# Mutations in a minibinder against CesT

The target was the Tir chaperone protein CesT.

Target sequence: MDIATLMRDFRDATQVSFDFEPGGQVALEFADGVEVALQHDIELDLLYVYRKVGKMPDDPATRYLLLERLFLANGFDPATRAGAIAYDADAHDVLLVGKLPVRWATPESLGELISNVLRDAADIAPTLSAIRFAAVDAASAPTPDAGASGGPAGGLTYA

Starting binder: RSSAALFAAALANPDAEMELDEDGILTVRIPDPDGGPDETLRLRITRRFVLDPDPDRPRYVIDVREIP

All structures and effects on binding are a model's estimates, not measurements.

## The binder's helix and sheet

The first mutant combined F7D and D63Y. Binder F7, in the helix, lay against target V16, L28 and F30, while D63, on strand 4, grazed target E29. The pair was predicted to be detrimental to binding. No reliable pose emerged, plausibly because aspartate put a charge in a hydrophobic patch, although D63Y may have contributed.

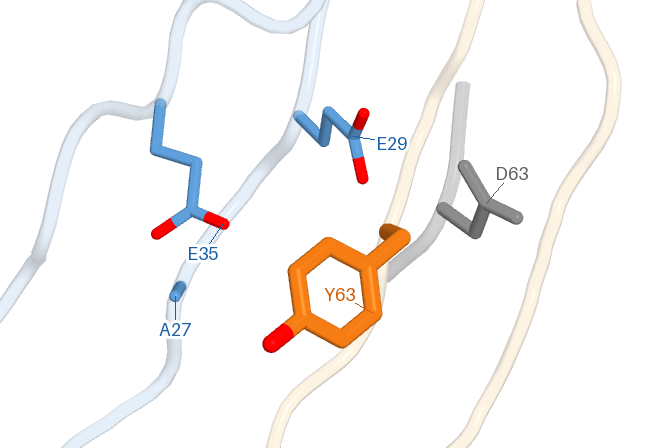
D63Y near target A27, E29 and E35, with the old side chain gray, the new one orange and target residues blue. Dashes in these pictures mark polar contacts in a single prediction; only those that persist from model to model count as bonds in the text.

L20R and R47I altered strands 1 and 3, where L20 touched target Q15 and R47 formed a salt bridge with target D19. In simulations, this mutant was predicted to bind far more favorably than the starting design and became the incumbent, the best design so far. R20 hydrogen-bonded to the backbone of target Q15, I47 met target V16 and F18, and binder residues 2 to 4 engaged target D32. These gains apparently outweighed lost salt bridges to target D19 and E29, but neither mutation could be credited alone.

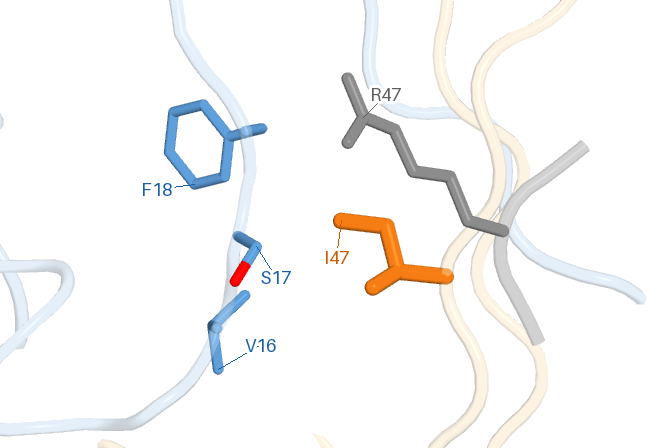
R47I near target V16, S17 and F18, with the old binder laid onto the new pose.

R59M replaced a strand 4 arginine that touched target A27 and paired with target E29. The mutant was expected to bind about as well as the incumbent and was not kept. Methionine reached both residues, suggesting that a long side chain could serve without the charge.

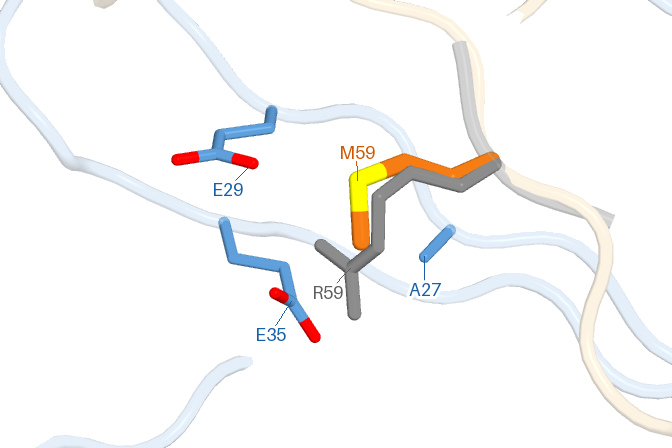
R59M beside target A27, E29 and E35.

Next came L11A and D63R. Helix residue L11 rested on target G111 and I114, and D63 on target A31. Against the incumbent, the pair lost on predicted binding by a wide margin. The complex could not be modelled confidently. Alanine may have left a hydrophobic gap, though the arginine's effect was not isolated.

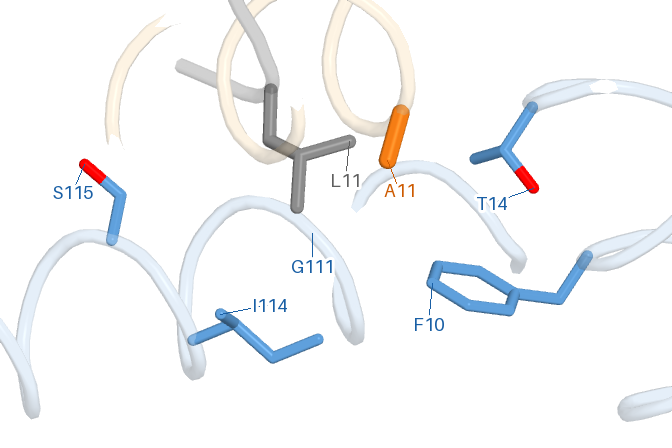
L11A with target F10, T14, G111, I114 and S115.

A12L and M18N changed a helix residue that brushed target S115 and a strand 1 residue that touched target T14. Predicted affinity decreased. L12 reached target E112 and S115, but N18 made no stable contact and binder L26 left target Q15. Losing nonpolar packing at strand 1 may have cost more than leucine added.

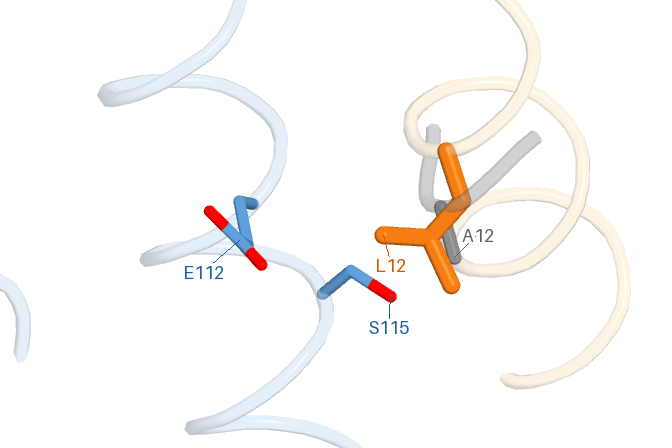
A12L beside target E112 and S115.

## Strand pairing and its flanks

M18I changed the same contact with target T14, and P58A replaced a loop proline whose backbone bonded to target A27. With both introduced, modelled binding improved, and this mutant became the incumbent. I18 touched target T14 and Q15, while A58 formed backbone hydrogen bonds with target Q25 and A27. Unlike proline, alanine has an amide hydrogen to donate, which may have extended the strand pairing, though the gain could have come from either mutation.

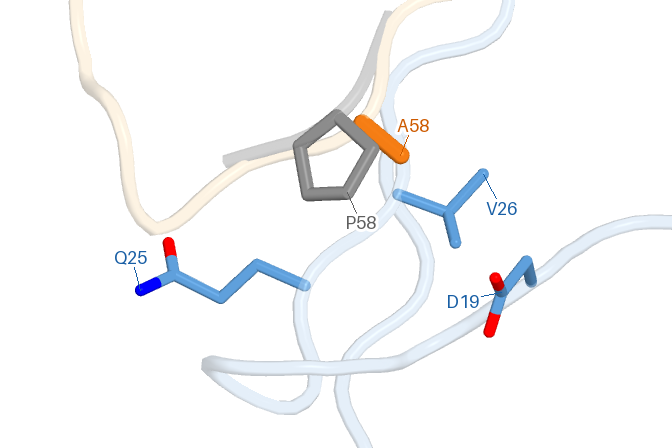
P58A near target D19, Q25 and V26.

A12V and D63P replaced residues lying lightly against target S115 and beside target A31, respectively. Together they were predicted to be highly detrimental to binding. No dependable pose was found. Proline can disrupt a strand and valine is poorly suited to helices, so either could have been responsible.

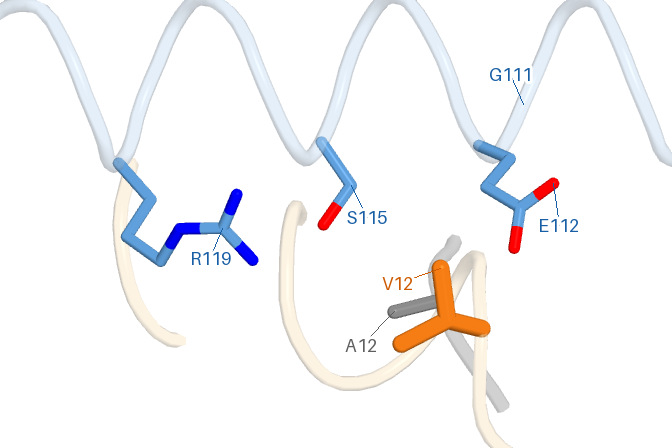
A12V with target G111, E112, S115 and R119.

S2R and R59N removed a serine hydrogen-bonded to target D32 and an arginine that now touched target A27 and formed salt bridges with target E29 and E35. The mutant was computed to bind far less favorably than the incumbent. R2 only skimmed target D32, and N59 only skimmed target A27. Since methionine had been tolerated at 59, asparagine's short reach or the lost serine bond seemed likelier causes than the missing charge.

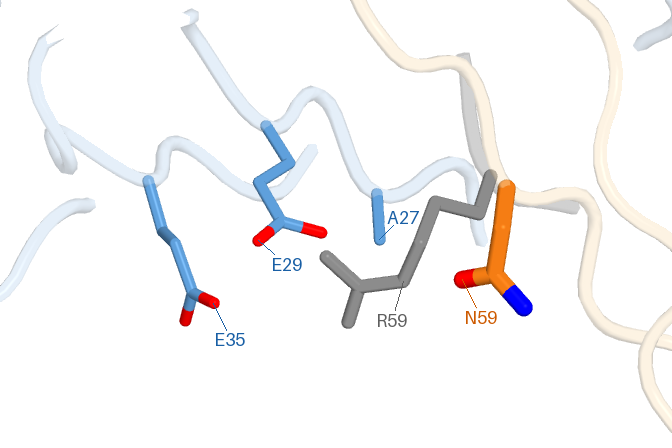
R59N beside target A27, E29 and E35.

S3Y enlarged a residue at the start of the helix that touched target F30 and bonded through its backbone to target D32. The mutant was predicted to bind less avidly than the incumbent. Y3 kept that bond but moved from target F30 toward A31, and binder S2 and A4 lost their bonds to target D32. The ring may have been too bulky for this corner.

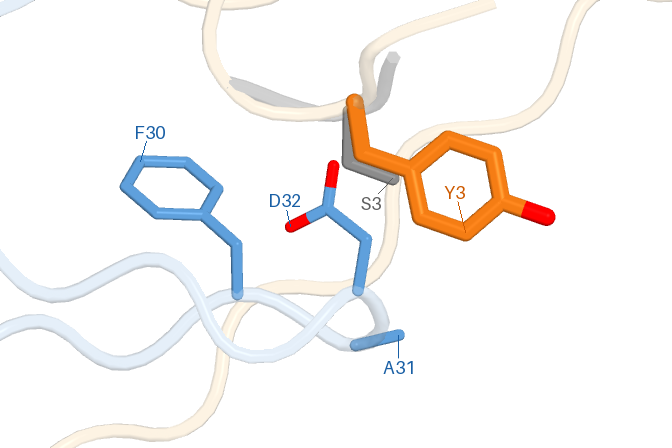
S3Y beside target F30, A31 and D32.

I62L altered a strand 4 residue that lay on target L28 and F30 and paired with the backbone of target E29 and A31. It tied with the incumbent on predicted binding and was not adopted. Leucine preserved these interactions, consistent with a site that accepts either aliphatic shape.

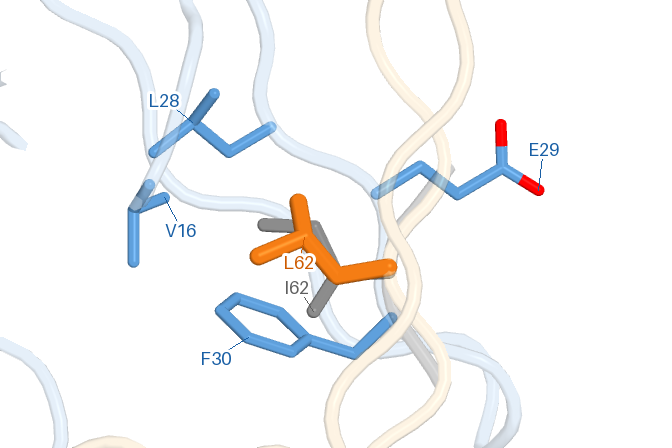
I62L with target V16, L28, E29 and F30.

## Around target T14 to S17

R20I and I47Q replaced the arginine bonded to the backbone of target Q15 and the isoleucine touching target V16. Predicted affinity was maintained, and the incumbent stayed. I20 packed against target Q15, while Q47 touched target V16 and hydrogen-bonded to the backbone of target S17. One backbone bond may have made up for the other.

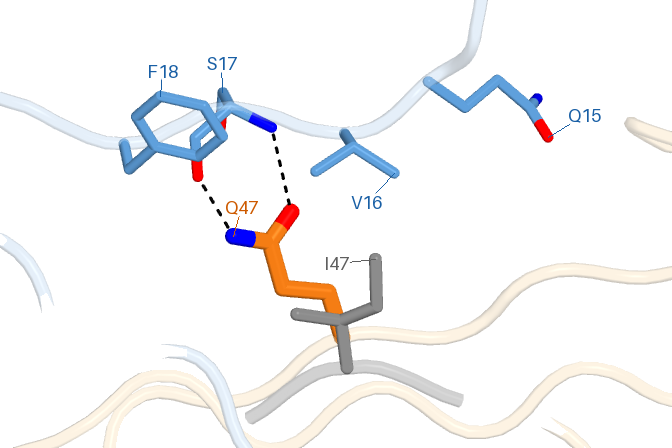
I47Q beside target Q15, V16, S17 and F18.

I18M and R20L restored the starting residues where I18 touched target T14 and Q15 and R20 bonded to target Q15. With both introduced, computed binding declined sharply. The new residues still contacted this region, but the pose shifted, pulling binder S2 from target D32 and binder S3 from target F30. Strand 1 may therefore help position the whole binder.

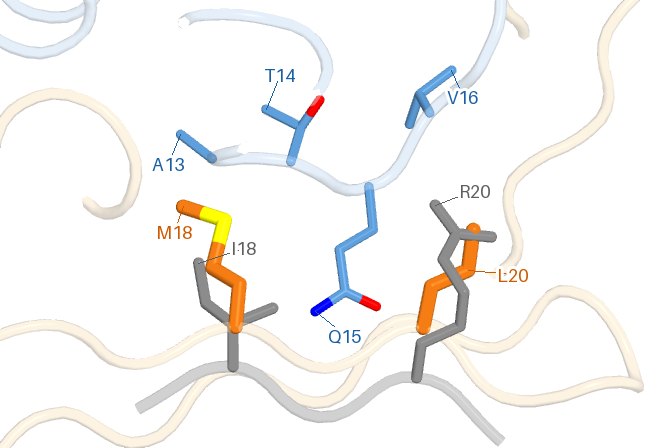
I18M and R20L near target A13, T14, Q15 and V16.

## Along the helix and strand 4

S3E changed the serine beside target F30 and D32, and P55V a loop proline that scarcely reached target P22. The combination was predicted to be strongly detrimental to binding. E3 kept the serine's contacts, V55 made no lasting ones, and binder S2 and A4 lost their bonds to target D32. Repulsion between E3 and target D32, or a loosened loop, could explain the result.

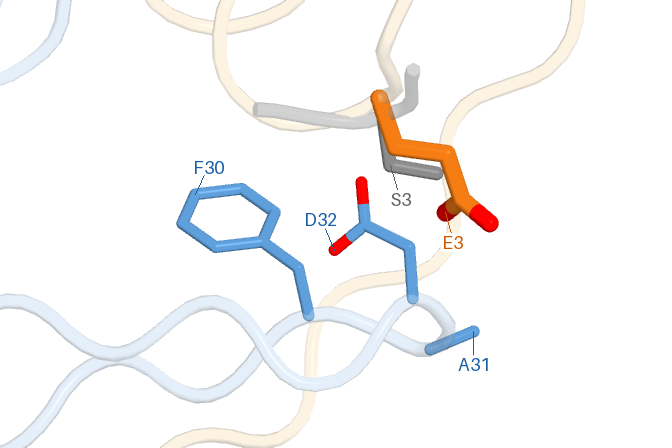
S3E beside target F30, A31 and D32.

A10F enlarged a helix residue with no persistent target contact. In simulations, the mutant was predicted to bind more favorably and became the incumbent. The new ring lay on target T14, while binder L11 gained contact with target F10 and binder I62 with target F18. Added hydrophobic burial probably outweighed the loss of binder S3's bond to target D32.

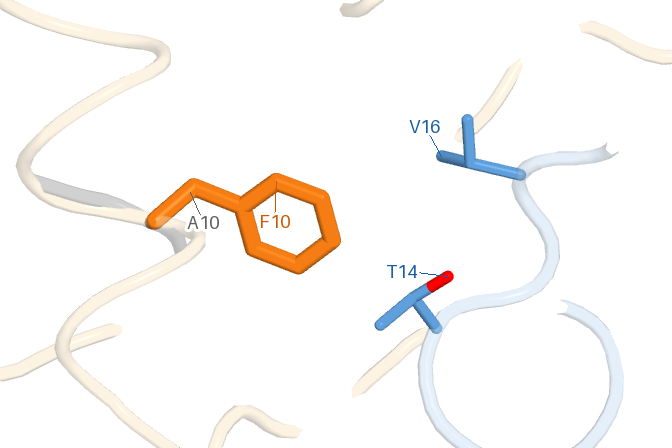
A10F near target T14 and V16.

S3I and I18L changed residues touching target F30 and target T14 and Q15, respectively. The mutant was expected to bind about as well as the incumbent and was set aside. L18 kept the isoleucine's contacts, and I3 spread across target F30, A31 and D32. Binder S2 and A4 again lost their bonds to target D32, so that loss was not always costly, perhaps because new packing offset it here.

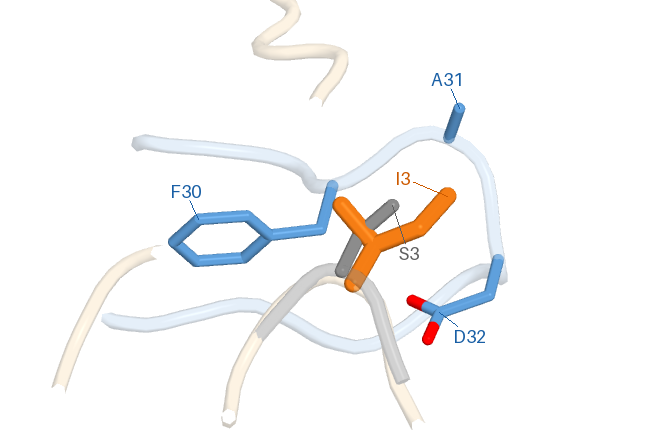
S3I beside target F30, A31 and D32.

L11N and Y60K replaced two heavily engaged residues. L11 touched target F10, G111 and I114. Y60 lay on target F18, V26 and L28, hydrogen-bonded to the backbone of target D19, and paired with target A27 and E29. Against the incumbent, the pair lost badly on modelled binding. No credible pose remained, presumably because one or both polar replacements suited these hydrophobic sites poorly.

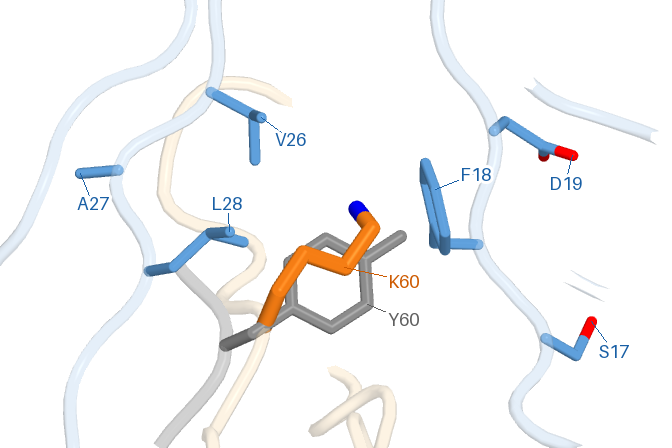
Y60K with target S17, F18, D19, V26, A27 and L28.

F10L and V61H changed the ring on target T14 and a strand 4 valine at the fringe of target E29. Predicted affinity was maintained, so neither was carried forward. L10 had no stable contact, while H61 touched target E29 and A31, possibly compensating.

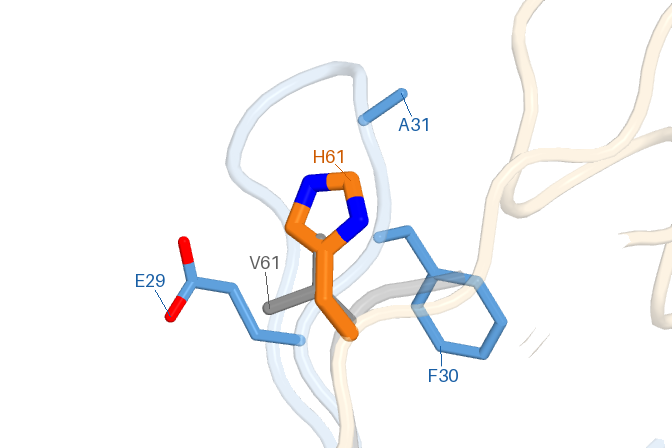
V61H beside target E29, F30 and A31.

## What the target favors

The best design carried A10F, M18I, L20R, R47I and P58A and was predicted to bind far better than the starting binder.

Final binder: RSSAALFAAFLANPDAEIERDEDGILTVRIPDPDGGPDETLRLRITIRFVLDPDPDRARYVIDVREIP

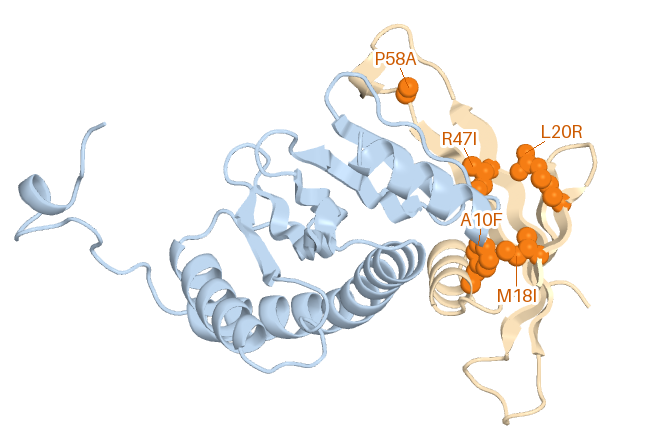
The final complex, with the target pale blue, the binder pale orange and side chains that differ from the start as orange spheres.

The predictions favor a binder that pairs backbones with target A27, E29 and A31 through positions 60 and 62, and covers the neighboring hydrophobic surface with F7, L11, Y60 and isoleucine or leucine at 62. In the helix, A4 and A8 also meet the target, and phenylalanine at 10 adds packing on target T14. The predictions also favor a branched aliphatic residue at 18, a long side chain at 59 and, tentatively, alanine at 58. Positions 20 and 47 did about equally well as arginine with isoleucine or isoleucine with glutamine.

The predictions disfavor tyrosine at 3 and, on the evidence of paired mutations only, glutamate at 3, polar or small replacements at 7, 11 and 60, and asparagine at 18 or 59. Every mutant that replaced D63 lacked a reliable pose, but each carried another plausible cause, so keeping that aspartate is only a precaution.